Scientist: The target is the molybdopterin synthase sulfur carrier subunit from Enterococcus.

Target sequence: MKVTVKLFGPLREQITDEAVCILTEKVDRKIILQAMQKAYPLYTKEIASCSTAVDQCFVDEIPVVITAASEIALIPPVSGG

Starting antibody Fv, numbered sequentially along each chain: VH: QVQLVQSGAEVKKPGSSVKVSCKASGGTLSDYSVSWVRQAPGQGLEWMGWILVSFGPTNYAQKFQGRVIITADESSNTAYMELNSLKSEDTAVYYCAKKKFSGPFDSDSSSGNALHIWGQGTMVTVSS VL: DIVLTQTPLSLPVSLGDQASISCRSSQSDDDENRIKFLHWYLQKPGQSPKLLIYKVSNRASGVPDRFSGSGSGTDFTLKISRVEAEDLGVYFCSQVMQYNLYTFGAGTKLELK

Predicted starting complex, target first:
């Protein structure tokens, strides 16, 4: 399904505020990041370092179910240079 | 809120270069892009490019590729735009601008990549 | 390159009039890939541009509700329900492309008759 992924920090500044990607109904951090890396291959490393959230809740290894209305976010690591 | 304060007006001869500064106060430019936009007298707005401060990547509008150099000094919280090989048609007000901060958990977090914060502008006059 | 065509270029009004300003993008959209990042700025005489409307229809903070944005596909409109003296100036539409490439329309000058 097509879903909107919000970008923050350096990804937001270089790419866009919101991206559209195709995701399965059931997602974890790996699935979300891989879809975004496929959409933006020049930013593969920057994307790989992000945390992921669905509806303001962090998602890591335990999958969650999403809809087209779900708010997905890529959250870059805390600034450290 | 972050405020952007630009360097003063300049008068230049054709063929020379100009470097305009844009200093932030009330917040950091680190990890933000700073865009440069110009406006010739009585004319519209032209986006020139941006720099991602701290990281260094730039993106230039095709019209200015090869003539514009956008840089930043993170330690002084200042971005710069240098325009080379000046011509009379480069006479304009030059603005710096940036996006508003957007946090991942703010309910009203996005201005949708719009340029929300603008410097006061710097008049550059190119005349012989 | 994307070209934004604003019409009219000059819009003479009386205070209290309704005003309507058009912005057309040269980029066509599919139904699923509508232009999201179309913004409106107002530049008052002697001032820097200020954001009015972002993402087609969202008013920036402090912008009165007499301003509204609408549109879809390639055609977008800014409306002012009742023009006040503080609304006079030049209105610019802007479209932001992937990788934050910015484009501006030529502007529409809202001025008194």
């Amino acid at each position: 399904m097509k879903v909107t992924v919000k970008l923050f920090g350096p990804l937001r500044e270089q790419i866009t505020d919101e991206a559209v990607c195709i995701l399965t109904e059931k997602v974890d951090r790996k699935i979300i990041l891989q879809a975004m890396q496929k959409a933006y291959p020049l930013y593969t490393k920057e994307i790989a370092s992000c945390s992921t959230a669905v509806d303001q809740c962090f998602v890591d290894e335990i999958p969650v179910v999403i809809t087209a209305a779900s708010e997905i976010a890529l959250i870059p690591p805390v600034s450290g240079g | 809120q972050v405020q952007l304060v630009q360097s003063g007006a300049e008068v230049k001869k054709p063929g020379s270069s100009v470097k305009v500064s844009c200093k932030a106060s009330g917040g950091t430019l680190s990890d933000y892009s700073v865009s440069w936009v110009r406006q010739a007298p009585g004319q519209g707005l032209e986006w020139m490019g941006w720099i991602l401060v701290s990281f260094g990547p730039t993106n230039y509008a095709q019209k200015f590729q090869g003539r514009v150099i956008i840089t930043a000094d993170e330690s002084s919280n200042t971005a710069y735009m240098e325009l080379n090989s000046l011509k009379s048609e480069d006479t304009a007000v030059y603005y710096c601008a940036k996006k508003k901060f957007s946090g991942p958990f703010d309910s009203d977090s996005s201005s949708g990549n719009a340029l929300h914060i603008w410097g006061q502008g710097t008049m550059v006059t190119v005349s012989s | 390159d994307i070209v934004l065509t604003q019409t009219p270029l000059s819009l003479p009004v009386s205070l209290g009039d309704q005003a309507s300003i058009s912005c057309r993008s040269s980029q066509s959209d599919d139904d699923e890939n509508r232009i999201k990042f179309l913004h409106w700025y107002l530049q008052k005489p002697g001032q820097s541009p200020k954001l009015l409307i972002y993402k087609v229809s969202n008013r920036a903070s402090g912008v009165p509700d007499r301003f509204s944005g609408s549109g879809s596909g390639t055609d977008f409109t800014l409306k002012i329900s009742r023009v006040e003296a503080e609304d006079l100036g030049v209105y610019f539409c802007s479209q932001v492309m992937q990788y934050n490439l910015y484009t501006f329309g030529a502007g529409t000058k809202l001025e008194l008759k």

Colleague: Every structure and binding effect we discuss is predicted by computation, not measured.

Scientist: What happens with heavy-chain F101W and S110W plus light-chain Q98P?

Colleague: This mutant is predicted to bind more tightly and becomes the reference. In CDR-H3, F101 and S110 only graze the target. W101 now lies against target F8 and R12, while W110 spreads over K6, L7, F8, D17 and E18. In CDR-L3, P98 still touches target Y40 but lacks the glutamine's hydrogen bond. The broad tryptophan rings plausibly bury more surface, though no swap is tested alone.

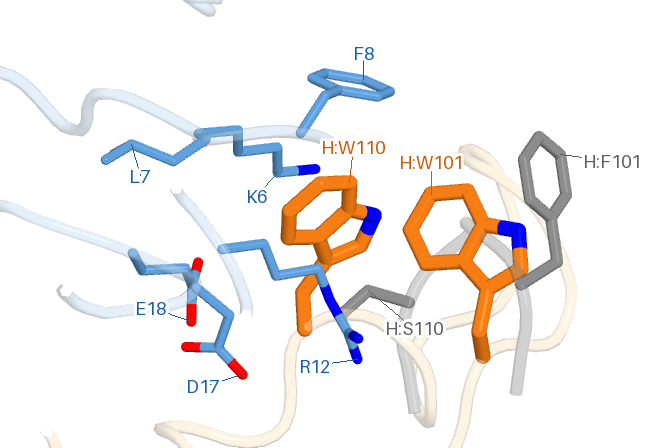
Heavy-chain S110W and F101W near target K6, L7, F8, R12, D17 and E18, with old side chains gray, new ones orange and target residues blue. These views use one predicted model apiece and draw its polar contacts as dashes; the text follows the consensus of the predictions, so the two can differ.

Scientist: And heavy-chain W101Y and N113R with light-chain Y99F?

Colleague: Computed binding goes down sharply. Y101 keeps target R12 but loses F8. R113, in CDR-H3, gains a salt bridge to target D17 but gives up the backbone-mediated hydrogen bonds there. In CDR-L3, F99 lacks the hydroxyl that bonds to the backbone of target L42. Any of these losses could contribute.

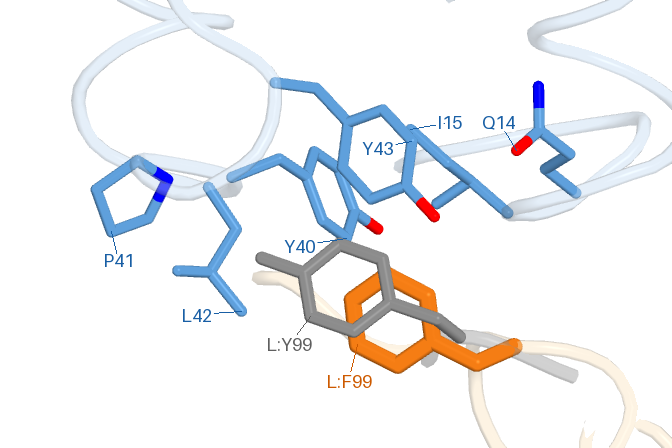
Light-chain Y99F beside target I15, Y40, L42 and Y43.

Scientist: What about heavy-chain S109T alone?

Colleague: It is predicted to be beneficial, so T109 joins the reference. Both residues hydrogen-bond to target R12 through their own backbone, so the direct contact doesn't explain the gain. Threonine's branching may steady CDR-H3. Elsewhere, heavy-chain N113 settles against target D17, and light-chain N100 gains a bond to the R12 backbone.

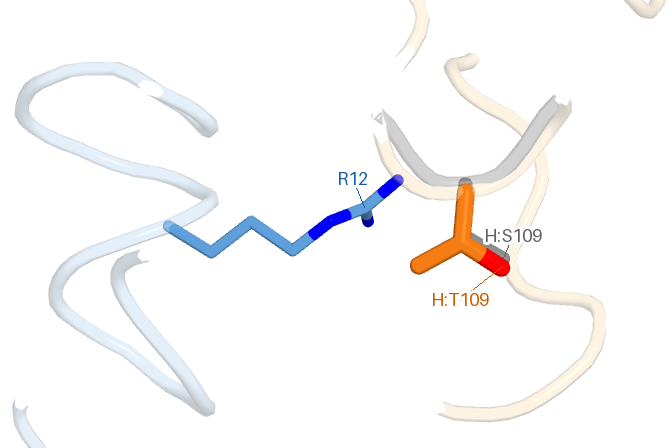
Heavy-chain S109T beside target R12.

Scientist: How do heavy-chain D31Y, T109I and W110I fare together?

Colleague: They are expected to reduce affinity greatly. Y31, in CDR-H1, reaches target V78, but I109 loses the bond to R12, and I110 merely brushes D17. Heavy-chain W101 also leaves target F8 and R12. Isoleucine is hydrophobic, but probably too compact to replace the flat ring at 110.

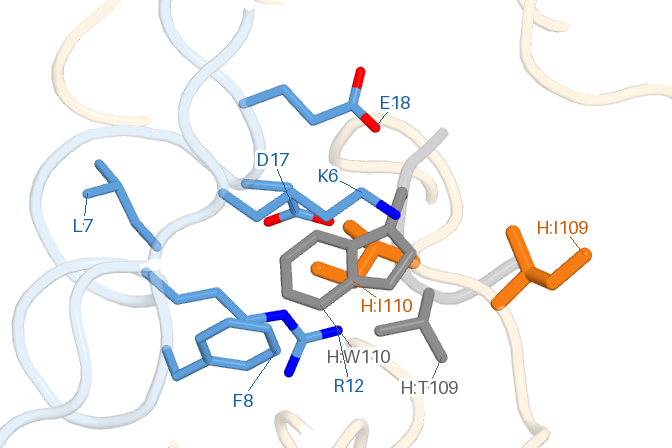
Heavy-chain W110I and T109I near target K6, L7, F8, R12, D17 and E18.

Scientist: And heavy-chain D31Y by itself?

Colleague: That is predicted to be neutral, and the reference stays. The aspartate skims target E13 and G80, whereas the tyrosine rests on G80, near the flexible C-terminus, where contact may be worth little. This suggests the previous loss comes mainly from the CDR-H3 swaps.

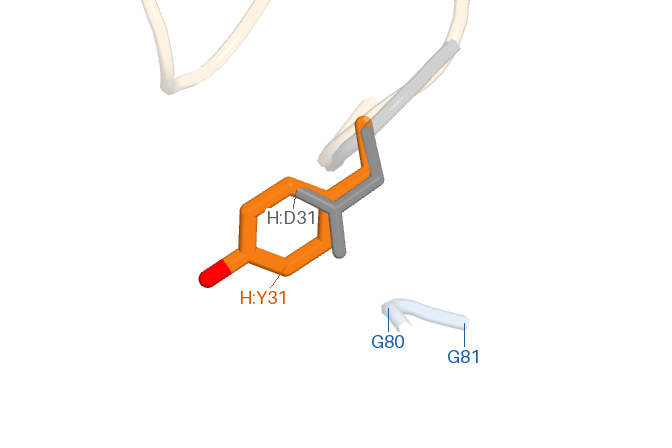
Heavy-chain D31Y near target G80 and G81.

Scientist: What do heavy-chain S33K and light-chain R34L and P98V do?

Colleague: The mutant is expected to be a much weaker binder. S33, in CDR-H1, hydrogen-bonds to target E13 through side chain and backbone. Lysine only leans on E13, forming no salt bridge despite the opposite charge. In CDR-L1, leucine cannot replace R34's bond to the backbone of target A39. V98 keeps the contact with target Y40, so the lost hydrogen bonds are likelier causes.

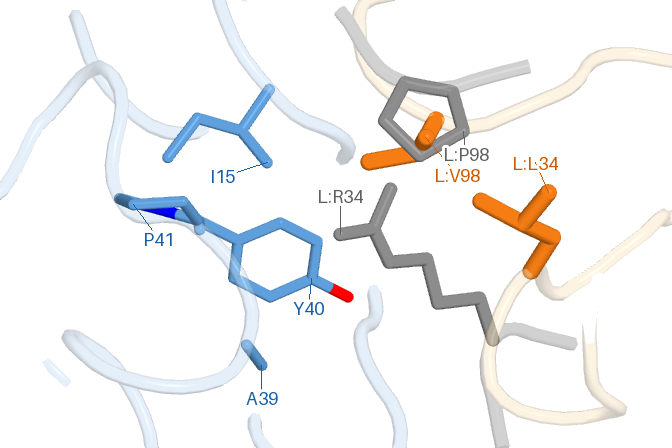
Light-chain P98V and R34L near target I15, A39, Y40 and P41.

Scientist: How about heavy-chain W101E and W110Y with light-chain Y99F?

Colleague: Computed binding falls steeply. E101 holds neither target F8 nor R12, although its charge might seem to suit arginine. Y110 retains much of the tryptophan's footprint but misses target L7 and R12, and F99 again loses L42. The F8 and R12 patch seems to favor a large ring over a complementary charge.

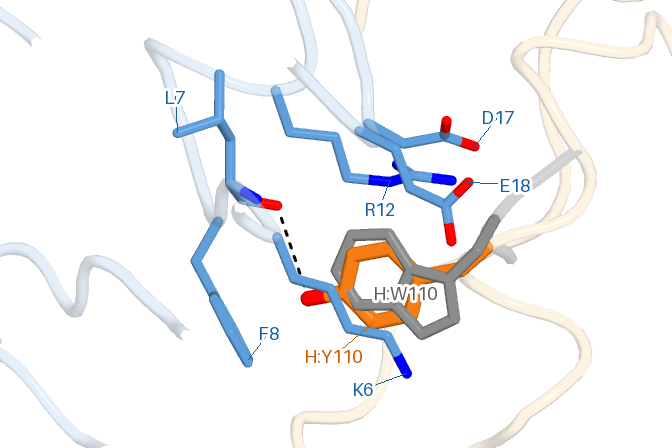
Heavy-chain W110Y beside target K6, L7, F8, R12, D17 and E18.

Scientist: What follows from heavy-chain D31E, F105L and T109R?

Colleague: They are predicted to be strongly deleterious. E31 stays marginal. In CDR-H3, L105 loses the phenylalanine's contact with target Q56, and R109 loses the bond to R12, as does heavy-chain K100. A long cation may be unwelcome beside a target arginine, though the shortened side chain at 105 could also matter.

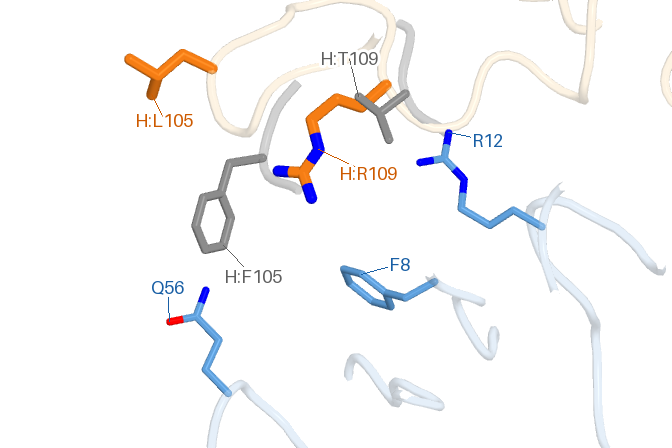
Heavy-chain T109R and F105L near target F8, R12 and Q56.

Scientist: And heavy-chain D31Y and P57D with light-chain K36P?

Colleague: This combination is expected to enhance affinity, and all three swaps enter the reference. In CDR-H2, P57 hardly reaches target Q14, whereas D57 hydrogen-bonds to it, a carboxylate suiting the glutamine amide. Y31 only grazes target E13, and position 36, in CDR-L1, makes no lasting contact before or after. Since D31Y alone is neutral, D57 is the plausible contributor, but P36 could help by shaping its loop.

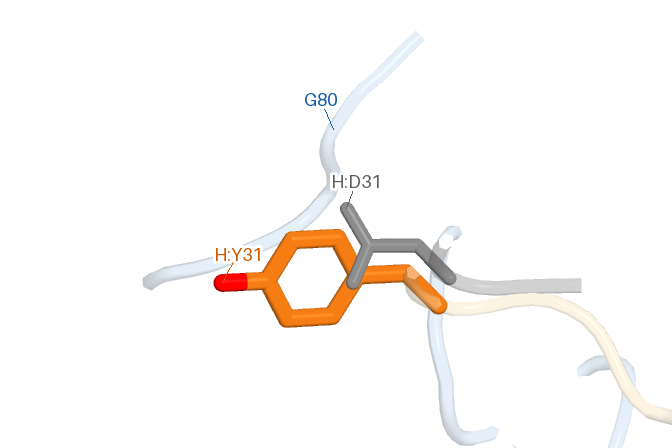
Heavy-chain D31Y near target G80.

Scientist: What does light-chain Y99S do alone?

Colleague: It is predicted to bind more weakly. The tyrosine nestles among target I15, Y40, L42 and Y43 and bonds to the L42 backbone. Serine keeps the backbone pairing with I15 and finds a hydrogen bond to Y43, but loses the packing and the L42 bond. A small polar group apparently cannot make up for the ring in this hydrophobic patch.

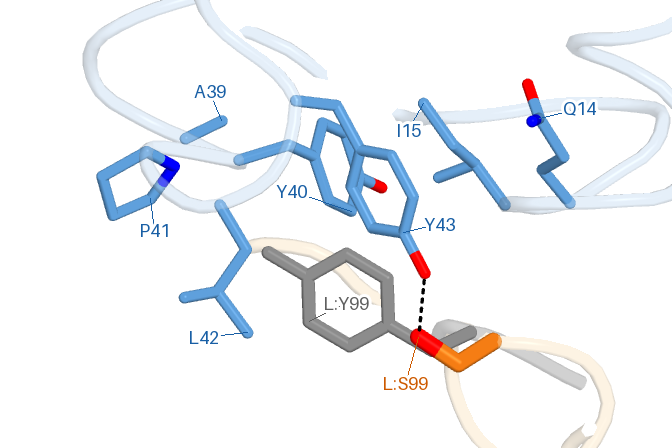
Light-chain Y99S among target I15, Y40, L42 and Y43.

Scientist: And light-chain D31S, Y99N and N100R?

Colleague: Computed binding goes down a long way, and the antibody shifts on the target. In CDR-L3, N99 loses all the tyrosine's contacts. R100 forms a salt bridge with target D17 in place of asparagine's bonds to the backbone of R12, E13 and I15. Position 31, in CDR-L1, has no stable contact either way. The CDR-L3 pair probably helps fix the orientation.

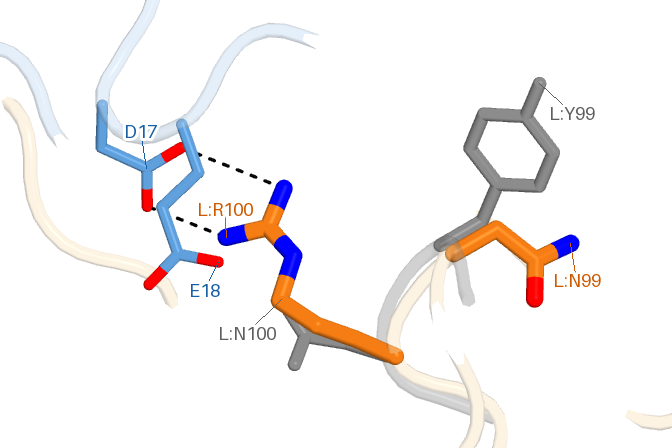
Light-chain Y99N and N100R near target D17 and E18, with the old binder laid onto the new pose.

Scientist: What about heavy-chain Y31W, F55L and S111G?

Colleague: That mutant is expected to be a far weaker binder. W31 gains target P10, V78 and G80, but L55, in CDR-H2, largely loses the phenylalanine's hold on P10. In CDR-H3, G111 drops the backbone bond to target D17, while W101 and T109 lose their contacts too. Glycine may loosen the loop, and aromatic rings generally suit proline surfaces well.

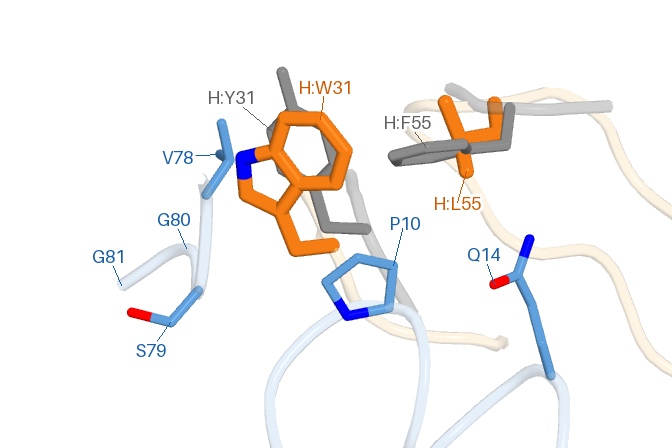
Heavy-chain Y31W and F55L near target P10, Q14, V78 and G80.

Scientist: How do heavy-chain K100P, W101F and W110S compare?

Colleague: They are predicted to be highly deleterious. P100, in CDR-H3, keeps its backbone bond to target R12, but the other swaps restore the starting residues: F101 just brushes R12, and S110 loses the tryptophan's whole patch. Heavy-chain T109, S111 and G112 also lose backbone bonds. The tryptophans may support the loop as well as cover the target, though the proline could distort it.

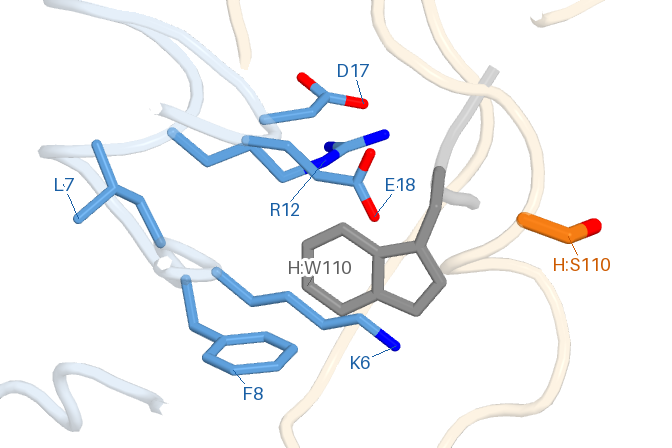
Heavy-chain W110S beside target K6, L7, F8, R12, D17 and E18.

Scientist: And heavy-chain G112R and N113H with light-chain F37Q?

Colleague: Computed binding drops heavily, and the predicted placement is too uncertain to give new contacts. In the reference, G112 and N113 in CDR-H3 hydrogen-bond to target D17, and N113 also holds T16. F37, in CDR-L1, only skims target E18. Larger residues may not fit against T16 and D17, but that remains a guess.

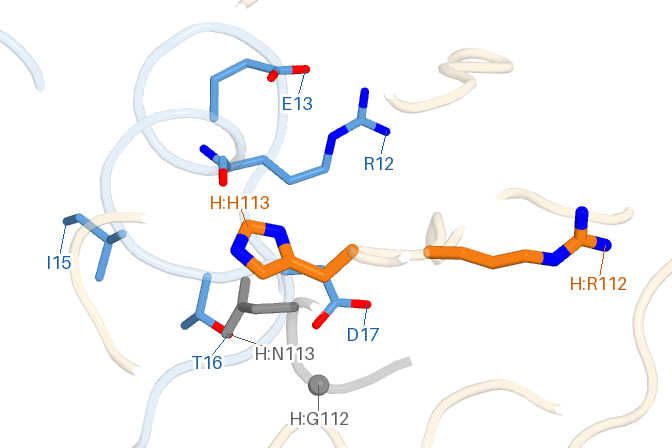
Heavy-chain N113H and G112R near target R12, T16 and D17.

Scientist: What happens with heavy-chain Y31F and S111D plus light-chain D31S?

Colleague: The mutant is predicted to bind much more weakly. F31 rests on target G80, and light-chain S31 stays out of contact. D111 keeps the backbone bond to target D17 but brings a negative charge next to it. Repulsion may unsettle CDR-H3, where K99 and K100 lose their hydrogen bonds with target R12.

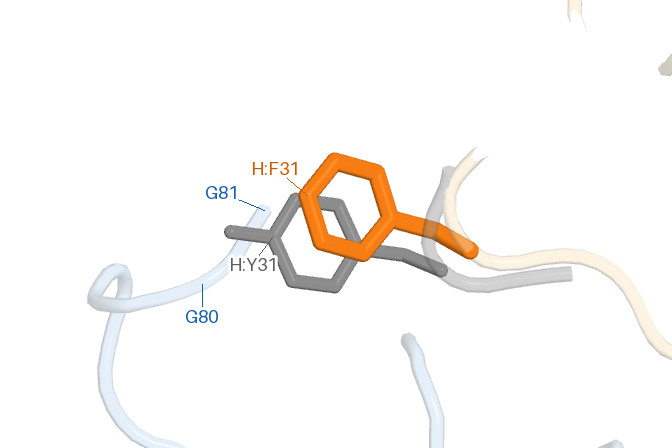
Heavy-chain Y31F near target G80 and G81.

Scientist: How about heavy-chain S111F with light-chain I35L and K55V?

Colleague: These are expected to reduce affinity severely, and no reliable arrangement of the complex emerges. Valine cannot make the salt bridge from K55, in CDR-L2, to target E18, and phenylalanine may crowd the spot where S111 bonds to D17. I35, in CDR-L1, has no persistent contact to lose. The cause stays unresolved.

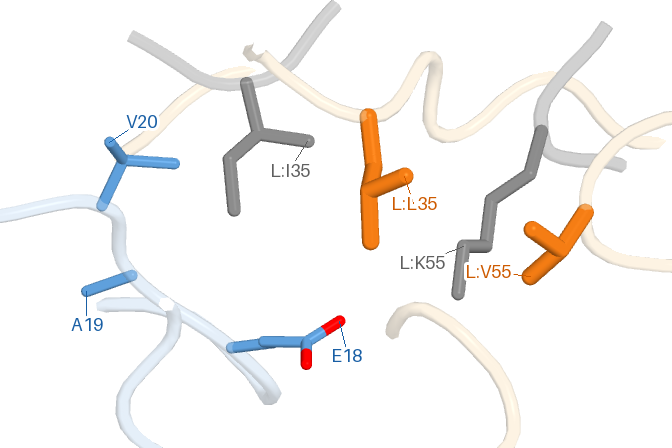
Light-chain I35L and K55V near target E18, A19 and V20.

Scientist: And heavy-chain Y31S and S111F with light-chain E32L?

Colleague: They are predicted to be very deleterious. S31 is as marginal as the tyrosine. F111 loses the bond to target D17, and L32, in CDR-L1, mostly loses the glutamate's contact with K2. Heavy-chain K100 and W101 also let go of target R12 and F8, respectively. Glycine, aspartate and phenylalanine at 111 all appear in weaker mutants, suggesting serine suits this loop, although none is tested alone.

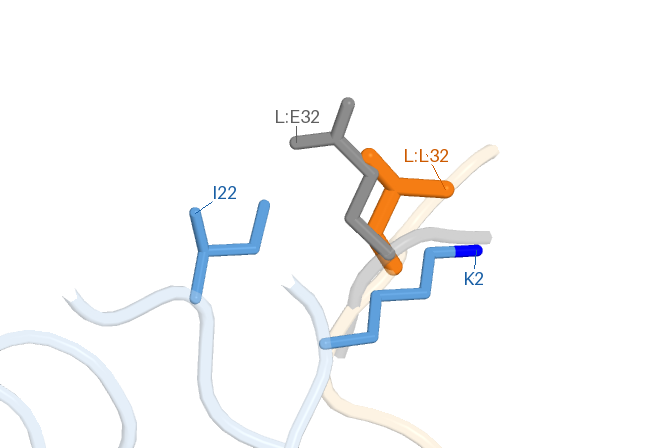
Light-chain E32L near target K2 and I22.

Scientist: Which design comes out best overall?

Colleague: The one carrying heavy-chain D31Y, P57D, F101W, S109T and S110W with light-chain K36P and Q98P. It is expected to be a much stronger binder than the start, with a confidently modelled interface.

Its sequence: VH: QVQLVQSGAEVKKPGSSVKVSCKASGGTLSYYSVSWVRQAPGQGLEWMGWILVSFGDTNYAQKFQGRVIITADESSNTAYMELNSLKSEDTAVYYCAKKKWSGPFDSDTWSGNALHIWGQGTMVTVSS VL: DIVLTQTPLSLPVSLGDQASISCRSSQSDDDENRIPFLHWYLQKPGQSPKLLIYKVSNRASGVPDRFSGSGSGTDFTLKISRVEAEDLGVYFCSQVMPYNLYTFGAGTKLELK

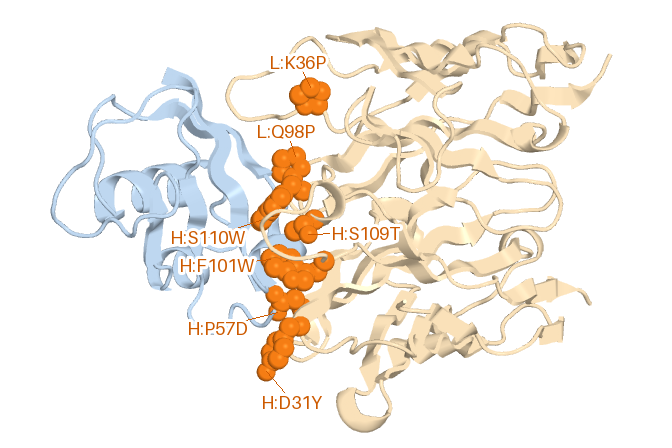
The whole final complex, with the target pale blue, the binder pale orange and side chains that differ from the start as orange spheres.

Scientist: So what does this target want from a binder?

Colleague: The predictions favor large aromatics at heavy-chain 101 and 110, with tryptophans covering target K6 to F8, R12, D17 and E18, and tyrosine at light-chain 99 among target I15, Y40, L42 and Y43. Around them, they favor compact hydrogen-bonding residues: heavy-chain S33 for target E13, D57 for Q14, T109 for R12, S111, G112 and N113 for the T16 and D17 loop, and light-chain N100 for the target backbone at R12, E13 and I15.

Heavy-chain F55 and F105 and light-chain K55 seem worth keeping for target P10, Q56 and E18, while extra contact from heavy-chain 31 appears to add little. Since most swaps come in groups, the preferences at heavy-chain 109 and light-chain 99 have the most direct support. The predictions argue against shrinking the key aromatics, putting bulk or negative charge beside target D17, and trading backbone hydrogen bonds for a salt bridge.